Designing a nanobody against a ketosteroid isomerase-like protein

The target is a ketosteroid isomerase-like protein from Nocardioidaceae: MSSVTLTRYYAAVDAGDLDGAMALLAPDVRSAILLPGRAVRGEDRQALRDYLTGRGDVVRRHVPLRQTTDGDLEFVYGKVVEDEGTTTGYFLASVRIDEAGLIAAYQVAFDTELSLLPDA

The starting nanobody, numbered sequentially along its chain, is: EVQLVESGGGVVQPGGSLRLSCAASGFDIYFFGMSWVRQAPGKGPEWVSRIERLKGKTYYADSVKGRFTISRDNSKNTLYLQMNSLRPEDTALYYCARWSRRLREFDSSSQGTLVTVSS

Folding the sequences together gives this model.
């Protein structure tokens, strides 16, 4: 419903469709990927392609849990699920969508321990 | 190009300590399981220690448990092995290896650094 562009990006990434994922990014997209003990920053599509390929070939899925849109910003809070459904971490992703409908800035923070949402 | 380059080997007296380093390039160490493996003269490879991808849970062979510590520095893309209370039987070529979950095998390894524990 909301965060349509960011959700489409993750669907392409999860499917291994890197060309489809890159097509949703502005050529000069700026990015910050905040991992435990490491920040990966980029100034173009190639930086994000390199990051995605550097993660290896494990099957990963970005599962949205909460999402919202505010003007030209899209937000997704979600979890990453690998293999047969094992949750490996939680993320908050934020993007700015430009006038061409492309992601012009991408920021994500990832944590392996804390879920913001209560478990059942 | 995936590369693993180790360093820190040498000669040390029994009871001494060494720290090995394994610098990774061409991939992000955070997303891969990493191991130290050793091969003593005239013997086959022996797994020593492993650190899991992401959360970094650690595992040790019984022969080194309590004496060796595996760790990583994600900001330097580097794996470490701190070896304390070294014994002559720890003498071996030590190398690091990257685990492929999809292939269920090590798919890259370093060339090895010699650790000699002797008087």
């Amino acid at each position: 419903m909301s965060s349509v562009t960011l959700t489409r990006y993750y669907a392409a990434v999860d499917a291994g469709d890197l060309d489809g994922a890159m097509a949703l990014l502005a050529p000069d997209v700026r990015s910050a990927i905040l991992l435990p003990g490491r920040a990966v920053r980029g100034e173009d599509r190639q930086a994000l392609r390199d990051y995605l390929t550097g993660r290896g070939d494990v099957v990963r899925r970005h599962v949205p849990l909460r999402q919202t849109t505010d003007g030209d910003l899209e937000f997704v809070y979600g979890k990453v699920v690998e293999d047969e459904g094992t949750t490996t971490g939680y993320f908050l992703a934020s993007v700015r969508i430009d006038e061409a409908g492309l992601i012009a800035a991408y920021q994500v923070a990832f944590d392996t321990e804390l879920s913001l949402l209560p478990d059942a | 190009e995936v590369q693993l380059v180790e360093s820190g080997g040498g000669v040390v007296q029994p009871g001494g300590s060494l720290r090995l380093s394994c610098a990774a390039s061409g991939f992000d160490i955070y997303f891969f399981g990493m191991s130290w493996v050793r091969q003593a003269p005239g013997k086959g490879p022996e797994w020593v220690s492993r650190i899991e991808r992401l959360k970094g849970k650690t595992y040790y062979a019984d022969s080194v448990k309590g004496r060796f510590t595996i760790s990583r520095d994600n900001s330097k893309n580097t794996l470490y092995l701190q070896m304390n209370s070294l014994r002559p039987e720890d003498t071996a070529l030590y190398y690091c290896a990257r685990w492929s979950r999809r292939l269920r095998e090590f798919d890259s390894s370093s060339q090895g650094t010699l650790v000699t524990v002797s008087s």

Every structure and binding outcome described here is inferred by computation, and none has been measured.

1. Does the R53V variant represent an improvement in predicted binding to the target? No, it comes out neither better nor worse. Binder position 53 exchanges a long, positive side chain for a short, branched, nonpolar one. Neither version can be placed reliably on the target, so there are no contacts to compare, and the starting sequence remains the working design.

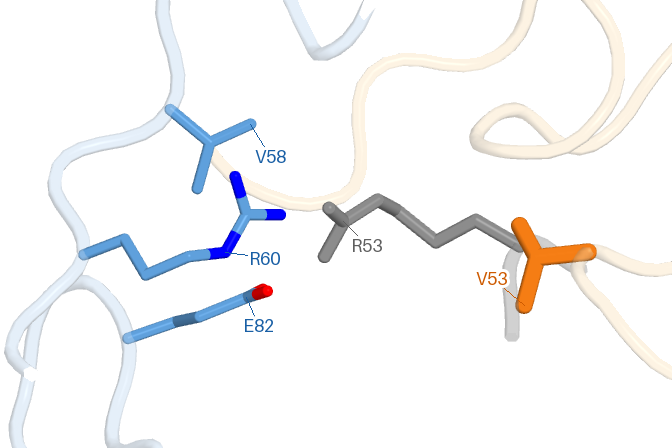
R53V and target residues V58, R60 and E82, with the old side chain in gray, the new one in orange and the target's residues in blue. The close-ups each come from a single predicted structure, whose polar contacts are dashed; the discussion ignores those that don't recur across predictions.

2. Could you tell me whether F32Y makes this nanobody a weaker binder in the prediction? Yes, it is predicted to be weaker. The mutation adds a polar hydroxyl to the binder's aromatic ring. With the binding geometry uncertain before and after, the cost cannot be traced to a contact. F32 stays.

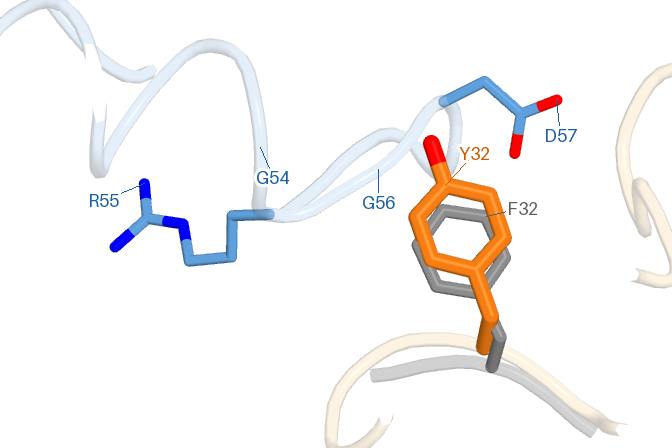
F32Y, shown with target residues G54, R55, G56 and D57.

3. After F31D, how well is the nanobody expected to bind? Probably less well than before. A large hydrophobic ring on the binder gives way to a small, negative side chain. Lost packing surface is one possible reason, though neither version settles into a dependable position on the target. F31 is retained.

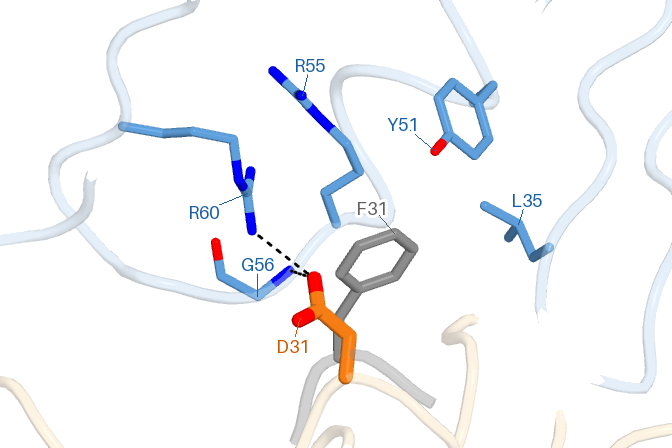
F31D, shown with target residues L35, Y51, R55, G56 and R60.

4. Does F32Q sacrifice modelled binding strength? Yes, predicted strength falls. Glutamine puts a flexible, polar amide in place of the binder's ring, but both complexes are too uncertain to show why that matters. The working design keeps F32.

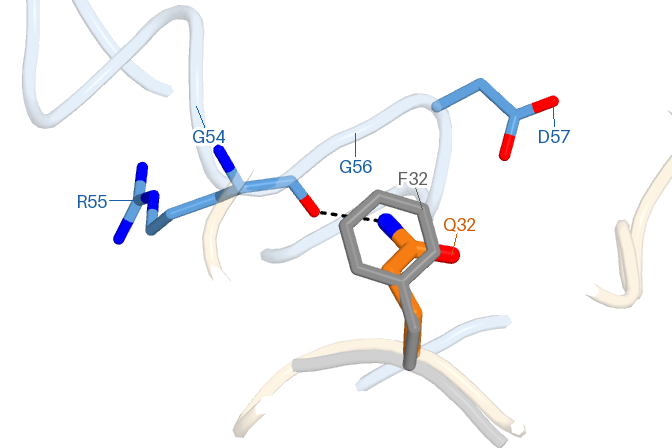
F32Q alongside the target stretch from G54 to D57.

5. Is it true, as my colleague thinks, that R101Q is predicted to bind more poorly than the working design? No, it is predicted to bind more strongly. The nanobody previously had no reliable placement and now takes up a defined one, with its Q101 resting against target V58. Glutamine is shorter than arginine and uncharged, which may make it easier to accommodate beside a nonpolar valine. R101Q is carried forward.

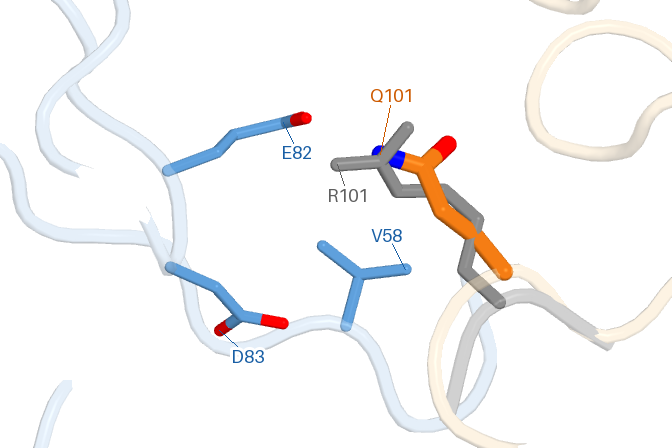
R101Q, shown with target residues V58, E82 and D83.

6. Is predicted binding lost with F32L? No, it is preserved. Binder F32 lies against target R55 and G56, where a helix gives way to a loop, while leucine reaches only G56. The ring's contact with R55 therefore seems dispensable, at least when a nonpolar side chain replaces it. With nothing gained, F32 stays.

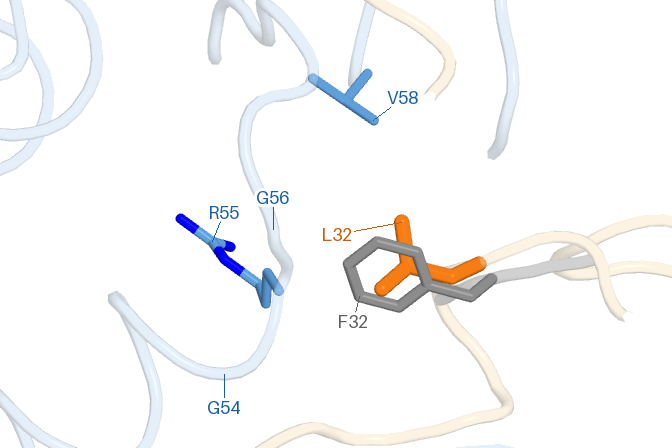
F32L, shown with target residues G54, R55, G56 and V58.

7. Does R53E represent an improvement in computed binding? No, it is a regression. Binder R53 forms a salt bridge with E82 on a target strand, despite lying near the target's positive R60. With glutamate, the nanobody no longer has a dependable placement. Reversing the charge plausibly turns attraction to E82 into repulsion, so R53 is kept.

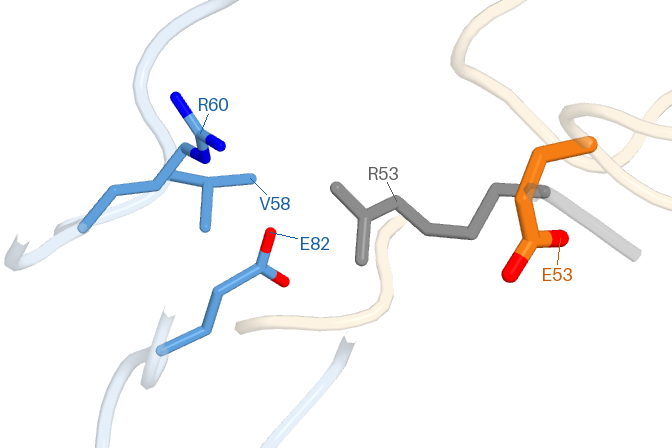
R53E, shown with target residues V58, R60 and E82.

8. Might you tell me whether R102Y weakens predicted binding? Yes, the modelled binder is weaker. Binder R102 rests against D57 in a target loop, whereas the tyrosine variant cannot be positioned with confidence. A flexible, positive side chain probably suits this acidic neighbor better than a neutral ring does. R102 remains.

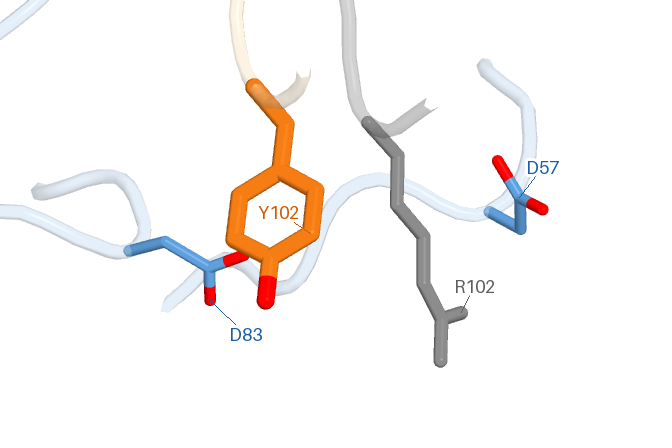
R102Y, shown with target residues D57 and D83.

9. After Y30F, how well is the nanobody predicted to bind? Probably better than before. Binder Y30 touches target L35, while phenylalanine keeps that contact and also meets P36 and F110. These target residues form a nonpolar patch, and removing the hydroxyl likely lets the ring settle there without burying a polar group. Y30F joins R101Q in the working design.

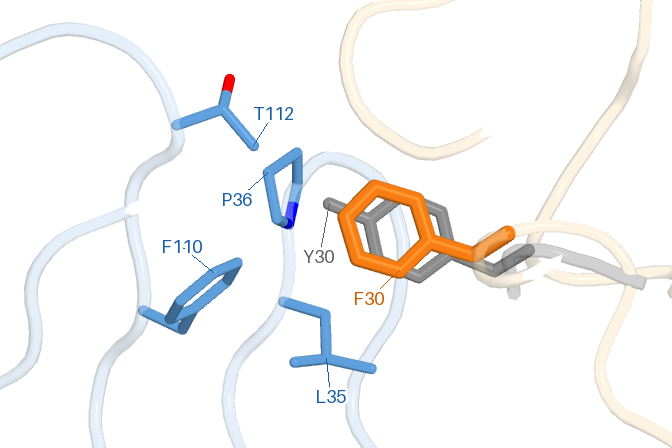
Y30F, shown with target residues L35, P36, F110 and T112.

10. Does K55I sacrifice predicted binding strength? Yes, it does. Binder K55 lies along target loop residues T112 and E113, and isoleucine retains only the E113 contact. Lysine's reach, and perhaps its positive charge near a glutamate, may fit this polar spot better, although no salt bridge is modelled. K55 stays.

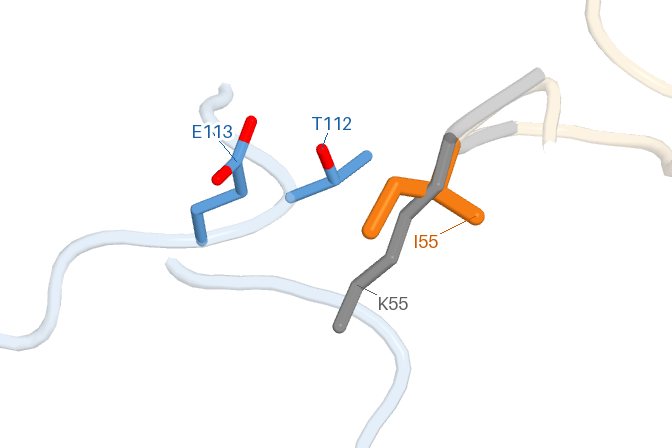
K55I, shown with target residues T112 and E113.

11. My colleague expects R53H to bind more poorly than the working design; does the prediction agree? Yes, computed binding is poorer. Binder H53 still touches target E82 and makes a hydrogen bond to it, and the close approach of like charges at target R60 is gone. The salt bridge is gone too, however, and a hydrogen bond from a mostly neutral histidine appears to be an inadequate substitute. R53 is retained.

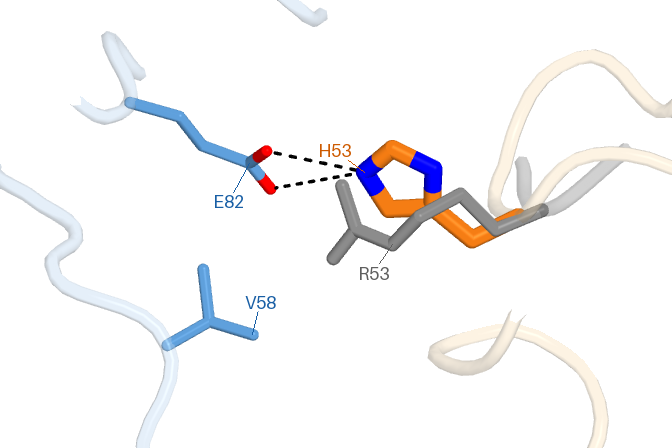
R53H, shown with target residues V58 and E82.

12. Is modelled binding lost with R53D? Yes, it declines sharply. The binder gives up its salt bridge to target E82, and its position on the target becomes uncertain. Like glutamate, aspartate brings a negative charge to a site that seems to call for a positive one, and it has even less reach. The mutation is dropped.

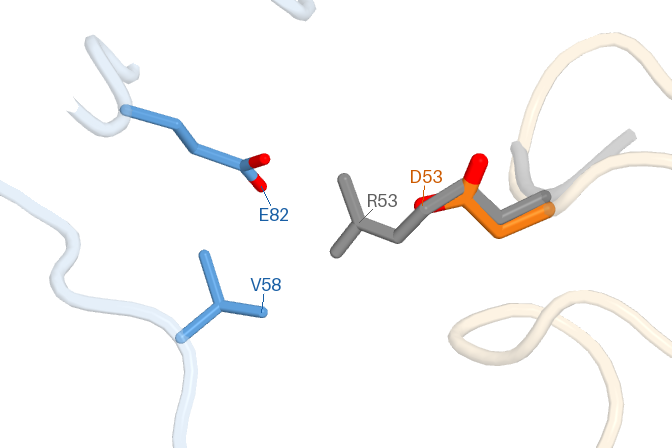
R53D, shown with target residues V58 and E82.

13. Does the D28F variant represent an improvement in predicted binding? Yes, it is an improvement. Binder D28 touches target R38, forms a salt bridge with it, and shares a backbone-to-backbone hydrogen bond with target G54. Phenylalanine forfeits the salt bridge but keeps the R38 contact and the backbone bond, and adds packing against target V40, Y51 and G54. Elsewhere, binder F30 loses touch with target L35. The broader surface covered by the new ring apparently outweighs both losses, and D28F enters the working design.

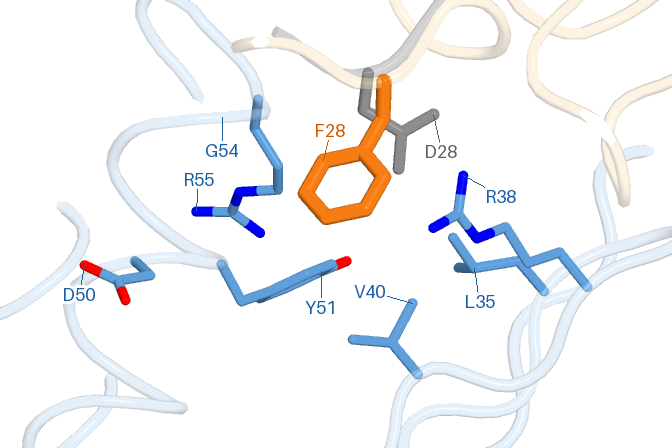
D28F, shown with target residues including L35, R38, V40, Y51 and G54.

14. I was wondering, does R53M make the nanobody a weaker binder in the model? Yes, it is predicted to be far weaker. In the working design, binder R53 now leans on target V58 as well as pairing with E82. Methionine loses the V58 contact and only grazes E82. Since it is also long and flexible, the result suggests that those qualities achieve little without arginine's charged tip. R53 stays.

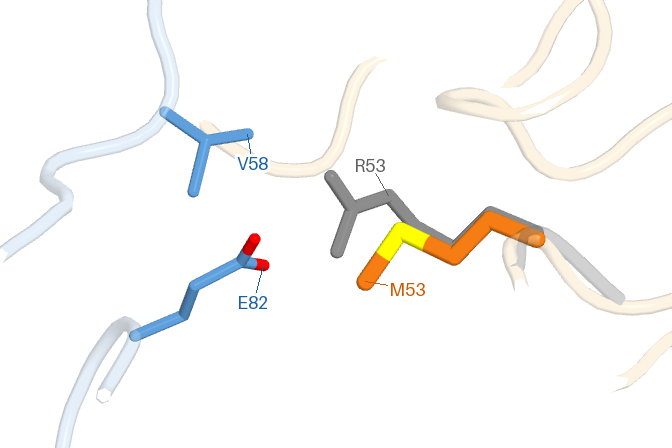
R53M, shown with target residues V58 and E82.

15. After L54H, how well is the nanobody expected to bind? Probably less well than before. Both leucine and histidine at binder position 54 sit against T88 on a target strand, so the contacts do not explain the difference. L54 is kept.

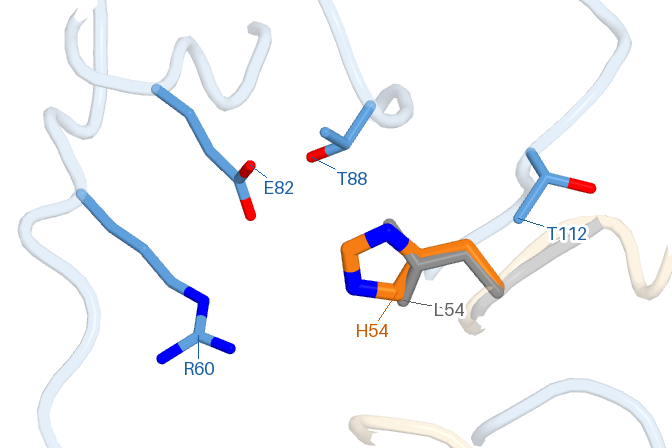
L54H, shown with target residues R60, E82, T88 and T112.

16. Does K55L sacrifice computed binding strength? Yes, predicted strength drops. Binder L55 keeps lysine's contact with target T112 but trades E113 for T88. Farther away, binder F28 gains target L35 while losing V40, Y51 and its backbone hydrogen bond with G54. The mutation may shift how the whole nanobody sits, and, as with isoleucine, a branched nonpolar residue seems a poor stand-in for lysine. K55 remains.

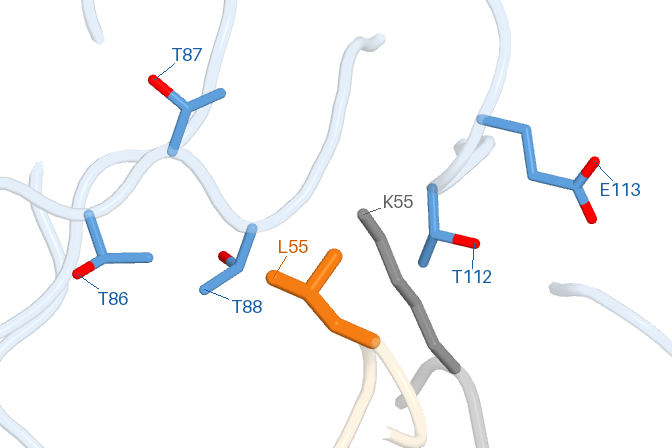
K55L, shown with target residues T86, T87, T88, T112 and E113.

17. Would you share my colleague's view that F32V has poorer predicted binding than the working design? No, the two are comparable. Valine only brushes target R55 and G56, where binder F32 makes fuller contact. Meanwhile, binder F27 comes against target G54 and binder S100 forms a hydrogen bond to target D57, though binder D107 also brings its negative charge near that aspartate. These gains and losses may roughly cancel, and the working design keeps F32.

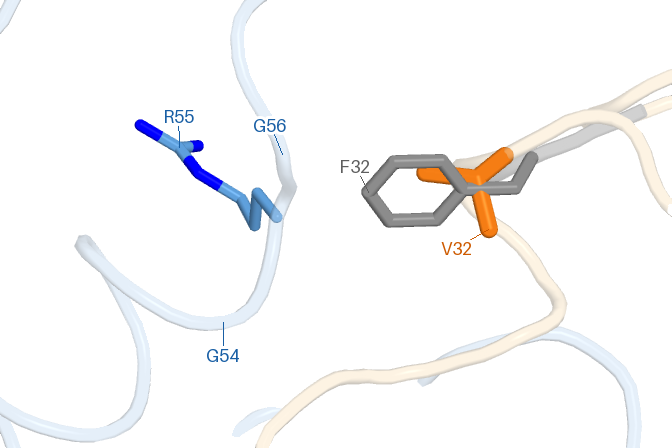
F32V, shown with target residues G54, R55 and G56.

18. Is predicted binding lost with R102D? Yes, it declines. Binder R102 now both touches target D57 and forms a salt bridge with it. Aspartate stays in contact but sets one negative charge beside another. Together with the tyrosine result, this points to a preference for positive charge here, and R102 stays.

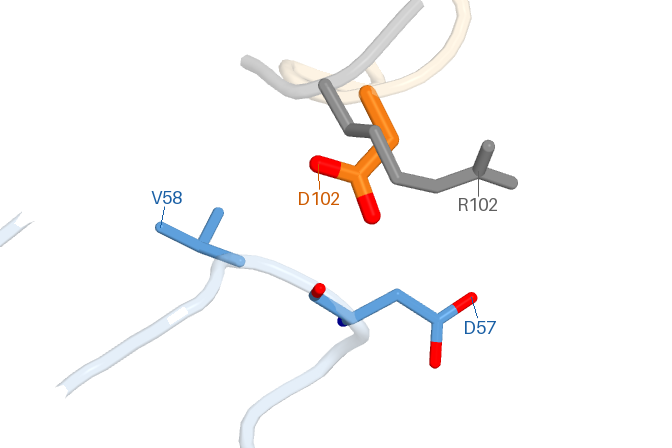
R102D, shown with target residues D57 and V58.

19. Does R53N represent an improvement in modelled binding? No, it is a regression. Binder R53 reaches target V58 and E82, while asparagine makes no consistent contact with the target. The neutral amide is probably too short to span the gap, and relief from the nearby charge of target R60 does not appear to compensate. R53 is retained.

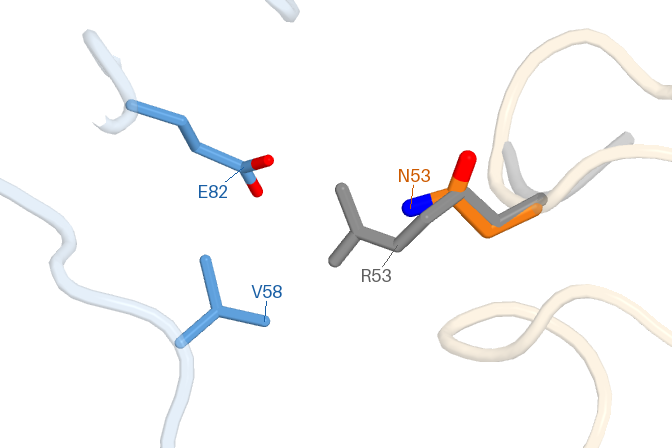
R53N, shown with target residues V58 and E82.

The best design overall carries D28F/Y30F/R101Q: EVQLVESGGGVVQPGGSLRLSCAASGFFIFFFGMSWVRQAPGKGPEWVSRIERLKGKTYYADSVKGRFTISRDNSKNTLYLQMNSLRPEDTALYYCARWSQRLREFDSSSQGTLVTVSS

It is predicted to bind far better than the starting nanobody, although confidence in its modelled interface is only moderate.

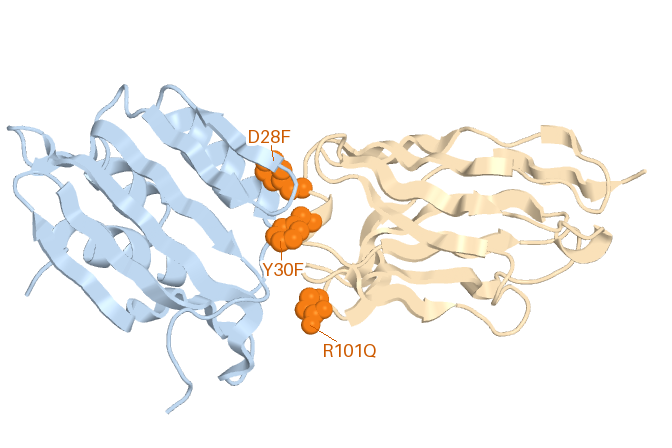
The whole final complex, with the target in pale blue, the binder in pale orange and the side chains of D28F/Y30F/R101Q as orange spheres.

What does this target want from a binder? The predictions favor a cluster of aromatic rings at binder positions 28, 30 and 31. F28 covers target R38, V40, Y51 and G54 and holds a backbone hydrogen bond to G54. F30 meets target P36, F110 and T112, and F31 lies against target L35, Y51 and R55. Phenylalanine is preferred to aspartate at 28 and 31, even at the price of a salt bridge at 28, and to tyrosine at 30. Binder position 32 is more forgiving about size: leucine and valine do about as well as phenylalanine, while the more polar tyrosine and glutamine fare worse in the starting sequence.

Near the target's acidic residues, the predictions favor long, positive side chains. Binder R53 pairs with target E82, and once the nanobody has a defined placement, every replacement tried is worse, with aspartate and methionine far worse. Valine's neutral result comes only from the uncertain starting complex. Binder R102 pairs with target D57, and binder K55 lies along target T112 and E113. Positive charge is not favored everywhere, since neutral glutamine does better than arginine at binder position 101, beside target V58. Binder L54 rests on target T88 and is preferred to histidine. Binder N74 and S75 add hydrogen bonds to the backbone of target P36 and G37, respectively, though no variant tests their importance.

The predictions thus argue against adding polar groups to the aromatic cluster, removing or reversing the charge at binder positions 53 and 102, and putting branched nonpolar residues at 55.